# Substitutions in an antibody Fv against a YCII-related protein

The target was a YCII-related domain-containing protein from Chloroflexota.

Target sequence: MGSFSEVPLPDFIYLIHPLREGFFENPTEEENTAMEEHFQYLKTGMHTGQVVLAGPCLDDTFGLVVFQAQDETSAHAFMMEDPSIQKNVMMAELHPFRISLLGTR

Starting Fv, numbered sequentially along each chain: VH: EVQLVESGGGLVQPGGSLRLSCAASGFNLGNHLIHWVRQAPGKGLEWVAYILAMWEIMDYADSVKGRFTISADTSKNTAYLQMNSLRAEDTAVYYCARIPPRKRKKKKKRKDYWGQGTLVTVSS VL: DIQMTQSPSSLSASVGDRVTITCRASQDIDDDLAWYQQKPGKAPKLLIYSADNLASGVPSRFSGSGSGTDFTLTISSLQPEDFATYYCQQQTYVYLTFGQGTKVEIK

Predicted structure:
Amino acid sequence: MGSFSEVPLPDFIYLIHPLREGFFENPTEEENTAMEEHFQYLKTGMHTGQVVLAGPCLDDTFGLVVFQAQDETSAHAFMMEDPSIQKNVMMAELHPFRISLLGTR
Amino acid sequence: EVQLVESGGGLVQPGGSLRLSCAASGFNLGNHLIHWVRQAPGKGLEWVAYILAMWEIMDYADSVKGRFTISADTSKNTAYLQMNSLRAEDTAVYYCARIPPRKRKKKKKRKDYWGQGTLVTVSS
Amino acid sequence: DIQMTQSPSSLSASVGDRVTITCRASQDIDDDLAWYQQKPGKAPKLLIYSADNLASGVPSRFSGSGSGTDFTLTISSLQPEDFATYYCQQQTYVYLTFGQGTKVEIK
Repeated sequence: MGSFSEVPLPDFIYLIHPLREGFFENPTEEENTAMEEHFQYLKTGMHTGQVVLAGPCLDDTFGLVVFQAQDETSAHAFMMEDPSIQKNVMMAELHPFRISLLGTR
Repeated sequence: EVQLVESGGGLVQPGGSLRLSCAASGFNLGNHLIHWVRQAPGKGLEWVAYILAMWEIMDYADSVKGRFTISADTSKNTAYLQMNSLRAEDTAVYYCARIPPRKRKKKKKRKDYWGQGTLVTVSS
Repeated sequence: DIQMTQSPSSLSASVGDRVTITCRASQDIDDDLAWYQQKPGKAPKLLIYSADNLASGVPSRFSGSGSGTDFTLTISSLQPEDFATYYCQQQTYVYLTFGQGTKVEIK
């Protein structure tokens, strides 16, 4: 007996922080390139519907990605494919999440 | 060395348009908050707009919303301020500046970078 | 938007005087306040950030204090090069708001 409501994919978040002291003040060329690729990675995820929202804290506290994946393994893989993480520019932490409220802009 | 150089100022009639440039060197402009701040003759400093180009984030002071557009061309490492429907009260020296955001955690050294300014005169 | 009110708008002082300039924010901005010095024809120069931190190369005669809504810039012994206009500036949010400025003139 199945649910009559559509069962959405589970939600996840990952937070990112720079690995290197001084990143925000004076990023290297390699770091800049990785972050450009990171933005494009997230834009692609937005277009495919996998990324729900993403953005930086404008006080440099953290970056946030809210996304959907089938399970924790898939969520971890999506996070680890982020170029900012692959290139060791950012560290990340993955959390299961639930979008309980979503406003309109 | 980090430098910002404004250009494009001049004399323009009310209702006219002008585009200012802020050429950056010594850093990648797209990764930093770039502000435009203006100063009318004999008056104080007034924030105009900011851009964080890599993230396509910008905002404007209420006094210029709908008339001014901030943008950047990261391949030229340059920010722009497109000013339309200019008014006499827009007469000012316009500065571009790289000003880091506030820090919530540990005290961090702060370094501002300002250009020399470019004069815009809006007069008949 | 956050408004910043400086006092006084101008003052006259002699070399060696202690000068105090105040800045009031229209709402709590924690310690997210900077002070700038500006001389005619020049861009503003950062003096103090985070309410009480001296920027690099700024003489120790400059000091800042305050948190919340009330802030003070003090020049302990005014020097000839300190005759300028001073601005406070909030950055609690990404947009900036400046005080109207305080002109410090030679008496």

All structures and changes in binding were computed, not measured.

## The CDR-H3 loop

The first design carried heavy-chain P101->N, and predicted affinity decreased sharply. The proline had rested against target L58 and D59, whereas the asparagine variant could not be placed reliably on the target. Proline restricts the backbone, so its removal may have cost the loop a useful shape.

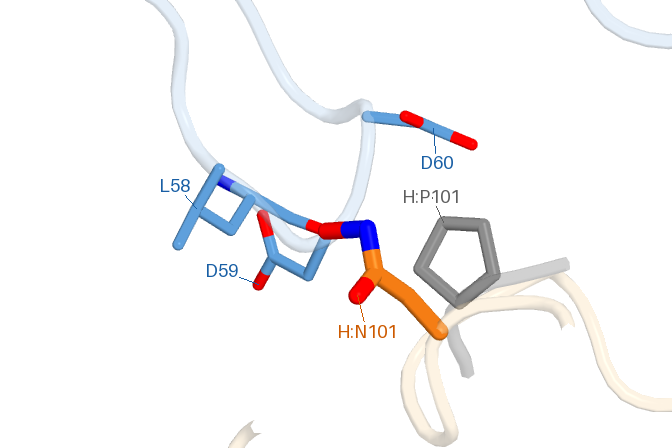
Heavy-chain P101->N near target L58, D59 and D60, with the old side chain in gray, the new one in orange and target residues in blue. In every panel, a dashed line is a polar contact in that particular model; some don't hold up in repeat predictions, and the text doesn't count them.

Heavy-chain P101->I and K108->R, made together on the starting design, had a strongly negative predicted effect. K108 had formed a salt bridge with target E21. Arginine preserved that charge, making the lost proline the likelier cause, but the modelled complex was too uncertain to show what had changed.

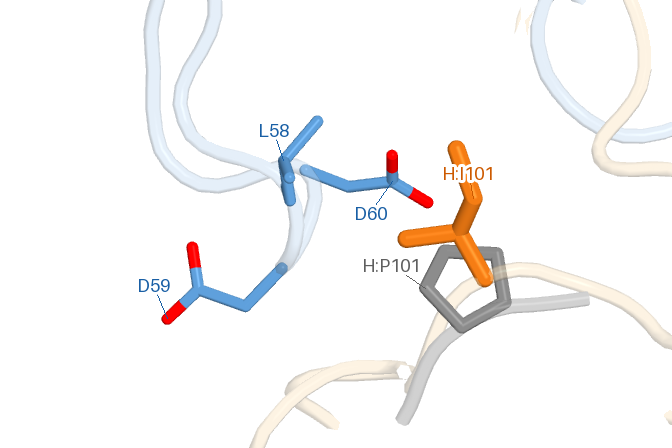
Heavy-chain P101->I beside target L58, D59 and D60.

Pairing heavy-chain P101->I with K103->V was predicted to impair binding severely. Valine removed the positive charge through which K103 had engaged target E25 and D60. No dependable binding geometry emerged, and the contributions of the substitutions could not be separated. The starting sequence remained the best design so far.

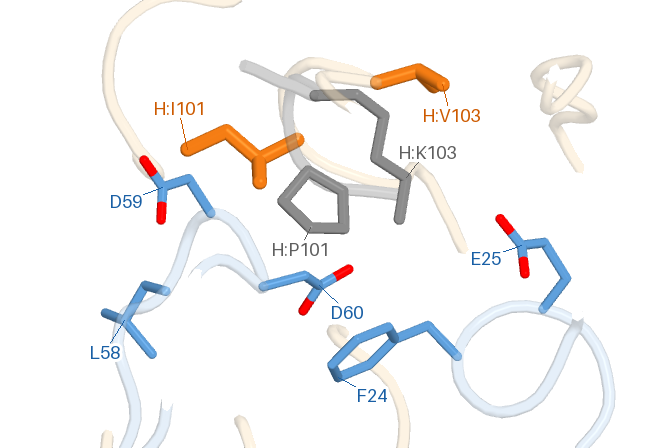
Heavy-chain P101->I and K103->V, laid onto the earlier design's pose, with target E25, L58, D59 and D60.

## CDR-H1 and the target helix

With heavy-chain N31->S, predicted affinity increased. Both side chains hydrogen-bonded to target N32, so the contacts did not explain the gain, although they showed that the smaller serine could reach the same partner. This became the best design so far.

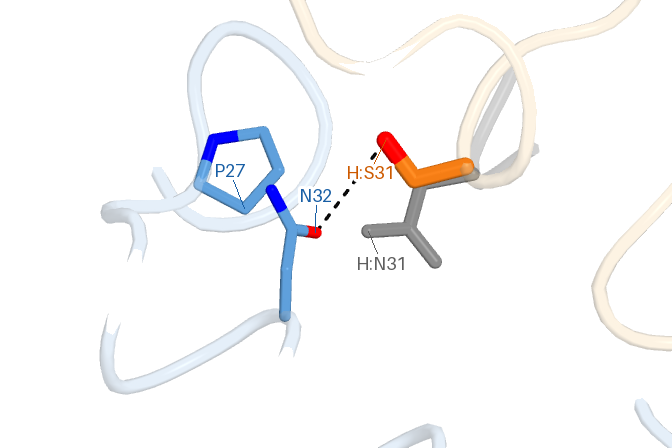
Heavy-chain N31->S with target P27 and N32.

Adding heavy-chain N28->Y was predicted to improve binding. Asparagine had lain against target N32; tyrosine kept that contact and also packed against and hydrogen-bonded to target E36. Its long ring and terminal hydroxyl probably suited these polar residues, a helical turn apart. Elsewhere, heavy-chain R104 gained contact with target T61. Y28 was carried forward with S31.

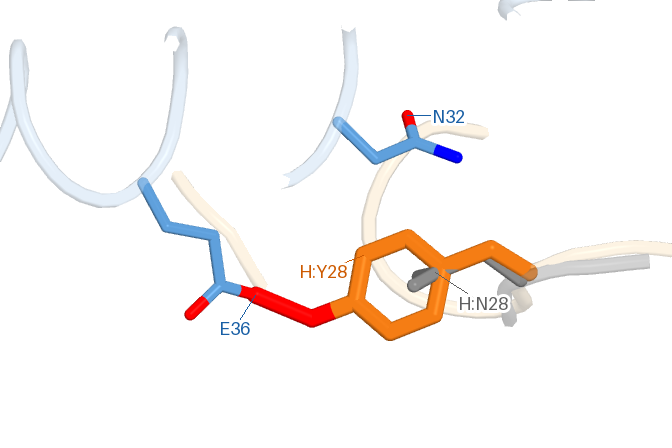
Heavy-chain N28->Y with target N32 and E36.

## CDR-H2 and the neighboring loops

Heavy-chain E56->H produced a large decrease in predicted affinity. Histidine still touched target F39, as glutamate had, but the salt bridge to target K43 disappeared. This suggested that packing alone could not replace the charge pair.

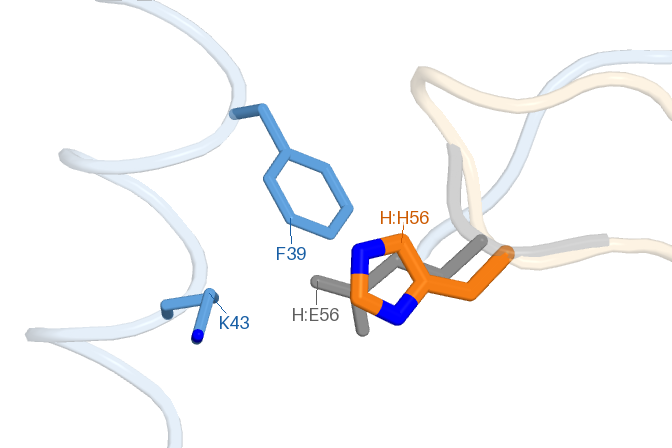
Heavy-chain E56->H beside target F39 and K43.

The next design combined heavy-chain Y28->S and R102->K, and the predicted effect was negative. Serine hydrogen-bonded to target N32 but gave up the tyrosine's interactions with target E36. Position 102 only grazed the target with either side chain, so the shorter reach at 28 was the more plausible cause.

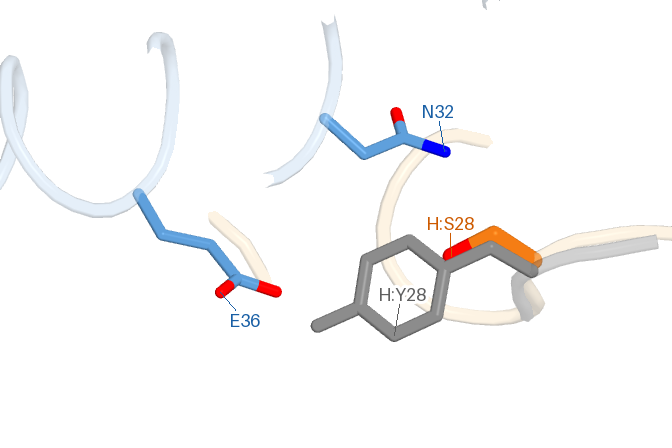
Heavy-chain Y28->S with target N32 and E36.

Heavy-chain E56->V was predicted to impair binding greatly. The variant had no trustworthy placement from which to read contacts, but a short, nonpolar valine could not have reproduced glutamate's salt bridge with target K43. E56 was retained.

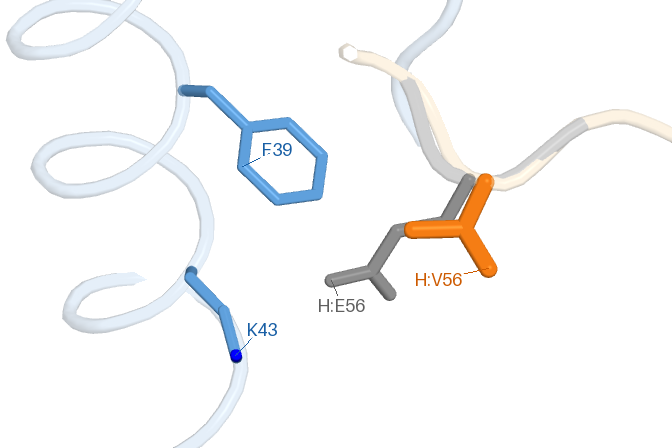
Heavy-chain E56->V near target F39 and K43.

When heavy-chain W55->F and K108->R were introduced together, predicted affinity increased. Phenylalanine kept the tryptophan's packing against target F39 and P56 but not H38, while arginine maintained the salt bridge to target E21. Heavy-chain R104 lost its contact with target T61. These changes did not account for the gain, and neither substitution was tested alone. Both entered the best design so far.

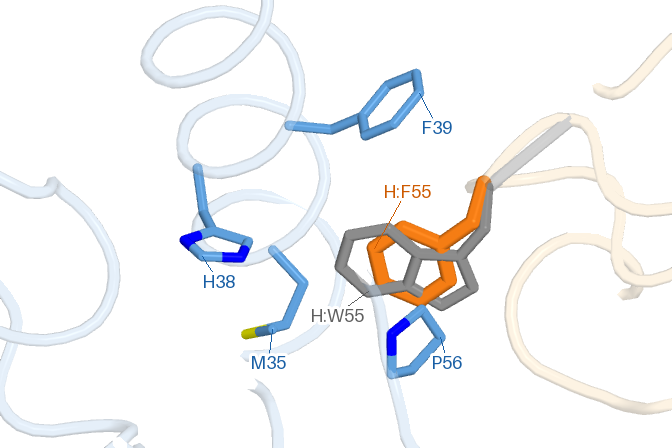
Heavy-chain W55->F among target M35, H38, F39 and P56.

## Around the target loop from L58 to D60

Heavy-chain P101->R left predicted affinity essentially unchanged. Proline had contacted target D59 in this background; arginine instead lay against target L58 and formed a salt bridge with D60, while heavy-chain I57 lost contact with target L58. The new charge pair may have offset the cost of removing proline. The substitution was not adopted.

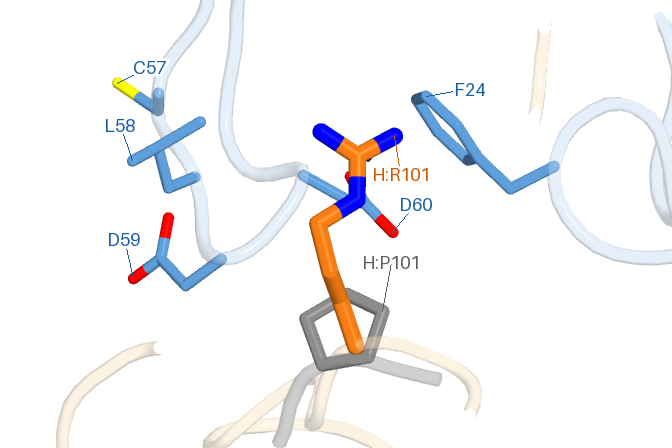
Heavy-chain P101->R with target F24, L58, D59 and D60.

For heavy-chain L33->Y, the predicted effect was about neutral. Leucine had made no consistent contact, whereas tyrosine reached target L58. Heavy-chain Y28 recovered packing against target E36, but light-chain V94 lost its contact with target L58, suggesting an exchange of partners with little net benefit. L33 stayed.

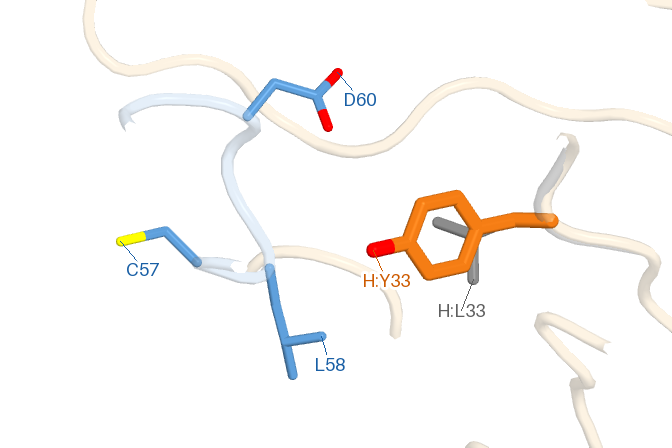
Heavy-chain L33->Y near target C57, L58 and D60.

Heavy-chain P101->D decreased predicted affinity steeply. Where proline had met target D59, the model now offered no reliable arrangement. Aspartate would both free the backbone and bring negative charge toward target D59 and D60, which probably repelled it.

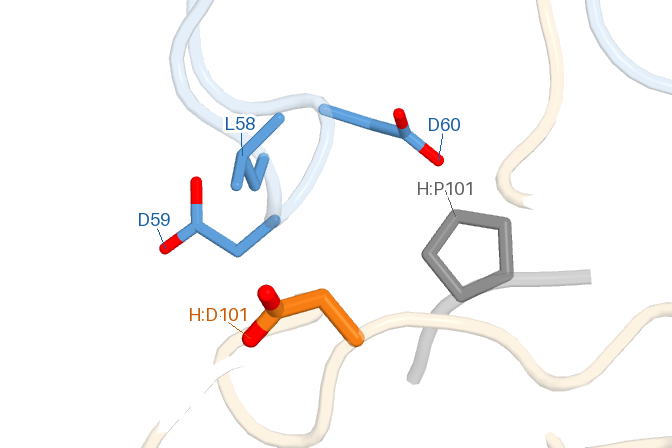
Heavy-chain P101->D beside target L58, D59 and D60.

A design with heavy-chain P101->R and K103->R showed little change in predicted affinity. R101 traded the proline's contact with target D59 for a salt bridge to D60. R103 kept the lysine's bridge to that same aspartate and also packed against it, and heavy-chain Y28 regained packing with target E36. The added interactions brought no evident advantage, and neither substitution was kept.

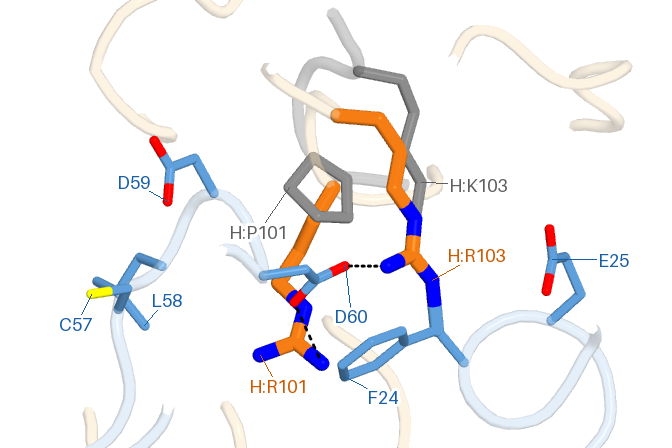
Heavy-chain P101->R and K103->R with target E25, L58, D59 and D60.

Combining heavy-chain E56->G with K103->R had a negative predicted effect. Glycine, lacking a side chain, lost the contacts with target F39 and K43. R103 packed against target D60 and formed salt bridges with it and E25, but this apparently did not compensate. The best design so far was unchanged.

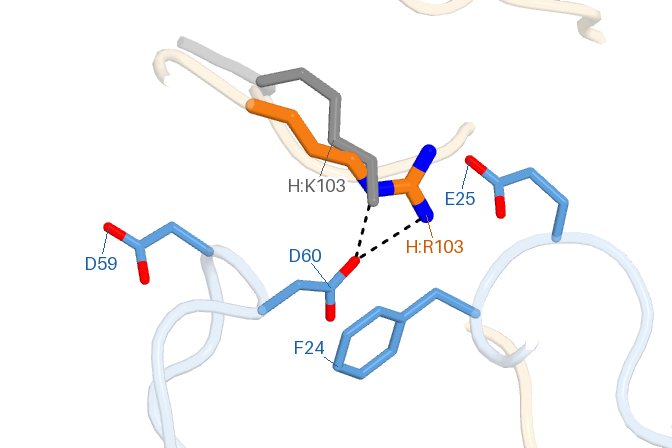
Heavy-chain K103->R near target F24, E25, D59 and D60.

Heavy-chain L52->Y together with P101->R was predicted to improve binding. Tyrosine packed against target L58, which leucine had only brushed. Arginine replaced the proline's contact at target D59 with packing against L58 and D60 and a salt bridge to D60. Heavy-chain I57 lost contact with target L58, and heavy-chain Y28 regained packing with target E36. Because P101->R alone had been neutral, the gain probably depended on tyrosine, by itself or in concert with arginine. Both were carried forward.

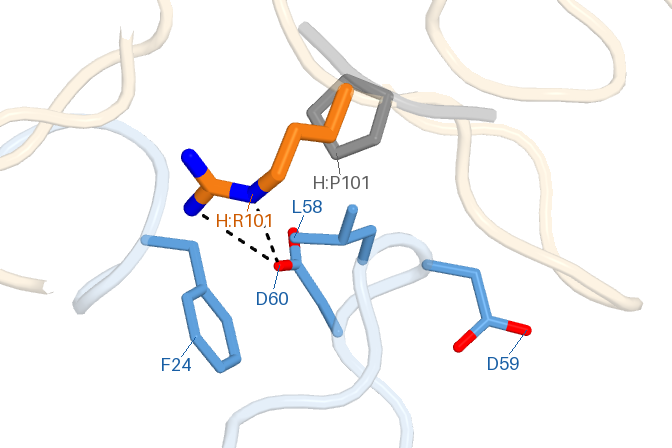
Heavy-chain P101->R among target F24, L58, D59 and D60.

## The helix face from N32 to K43

Heavy-chain Y28->P and Y52->Q together caused a large decrease in predicted affinity. Proline touched target N32 but no longer engaged E36, and glutamine lost the packing against target L58. Heavy-chain R101 gained a hydrogen bond to the backbone of target L58 while losing its packing against D60. Removing either aromatic ring could have contributed.

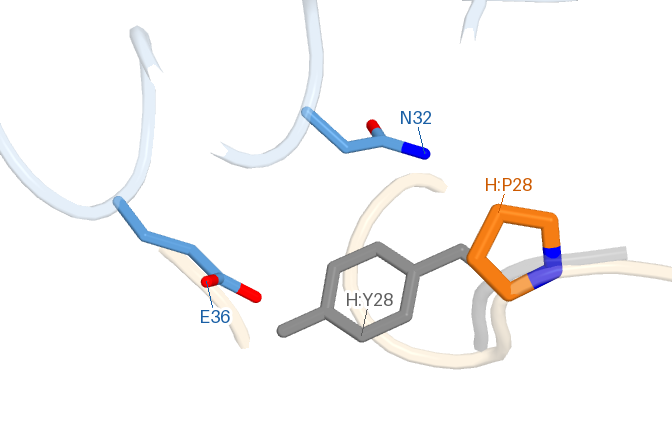
Heavy-chain Y28->P with target N32 and E36.

The predicted effect of heavy-chain Y28->K with F55->L was strongly negative. The substitutions removed the rings that had met target N32 and E36, and target F39 and P56, respectively. Flexible aliphatic chains may have covered these surfaces less well, but the complex was too poorly defined to confirm this.

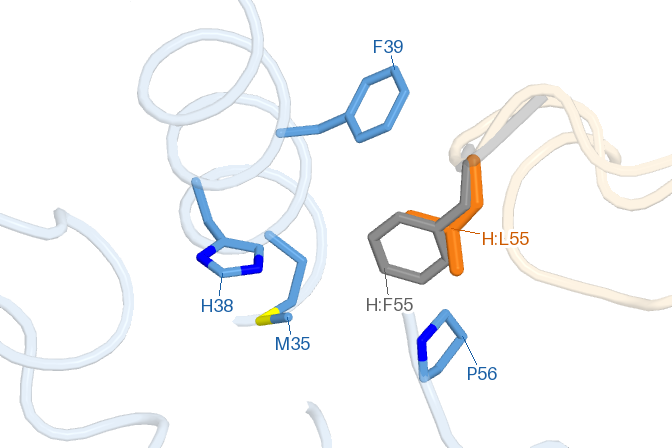
Heavy-chain F55->L among target M35, H38, F39 and P56.

With heavy-chain E56->D and R102->N, predicted affinity decreased. Aspartate kept the negative charge, yet it lost the salt bridge to target K43 and scarcely reached F39. Position 102 remained marginal to the interface, so the likelier explanation was that aspartate, a methylene shorter than glutamate, lacked the necessary reach. Neither substitution was retained.

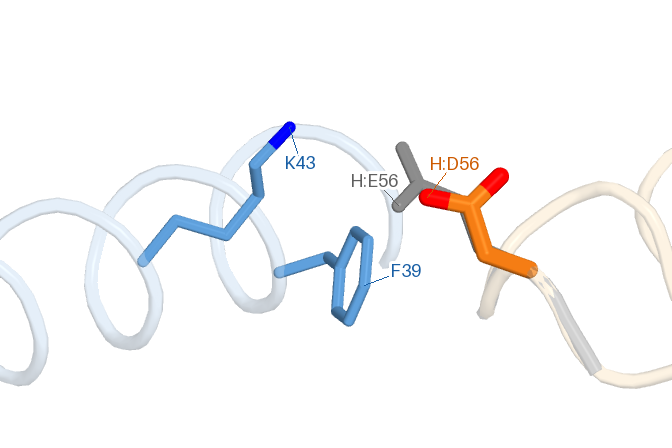
Heavy-chain E56->D beside target F39 and K43.

## The interface as a whole

The best design overall carried heavy-chain N28->Y, N31->S, L52->Y, W55->F, P101->R and K108->R. Its predicted affinity was far higher than that of the starting design, and its interface was modelled with confidence.

Final Fv: VH: EVQLVESGGGLVQPGGSLRLSCAASGFYLGSHLIHWVRQAPGKGLEWVAYIYAMFEIMDYADSVKGRFTISADTSKNTAYLQMNSLRAEDTAVYYCARIPRRKRKKKRKRKDYWGQGTLVTVSS VL: DIQMTQSPSSLSASVGDRVTITCRASQDIDDDLAWYQQKPGKAPKLLIYSADNLASGVPSRFSGSGSGTDFTLTISSLQPEDFATYYCQQQTYVYLTFGQGTKVEIK

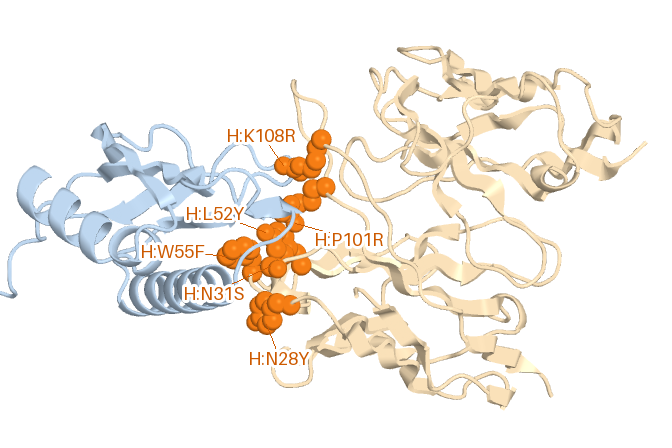
The final complex, with the target in pale blue, the Fv in pale orange and side chains that differ from the start as orange spheres.

Along the target helix, the predictions favored a heavy-chain tyrosine at 28 spanning target N32 and E36, and a small hydrogen-bonding serine at 31. They also favored an aromatic residue at heavy-chain 55 against target F39 and P56, although this position was never varied alone. Heavy-chain 56 appeared to need both the charge and the length of glutamate to pair with target K43. Heavy-chain M54, never substituted, covered target M35 and E36.

Around the target loop, the favored arrangement combined hydrophobic packing with positive charge. Heavy-chain Y52 and R101 and light-chain V94 met target L58, with heavy-chain I57 on the nearby target P56. Heavy-chain R101 paired with target D60, and heavy-chain R108, earlier bridged to target E21, engaged E25 and D60 in the final model.

The predictions argued against replacing heavy-chain E56, even with aspartate, and against asparagine, isoleucine or aspartate at heavy-chain 101, where only proline and arginine were tolerated among the residues tried. Designs that removed the aromatic rings at heavy-chain 28, 52 or 55 were also disfavored.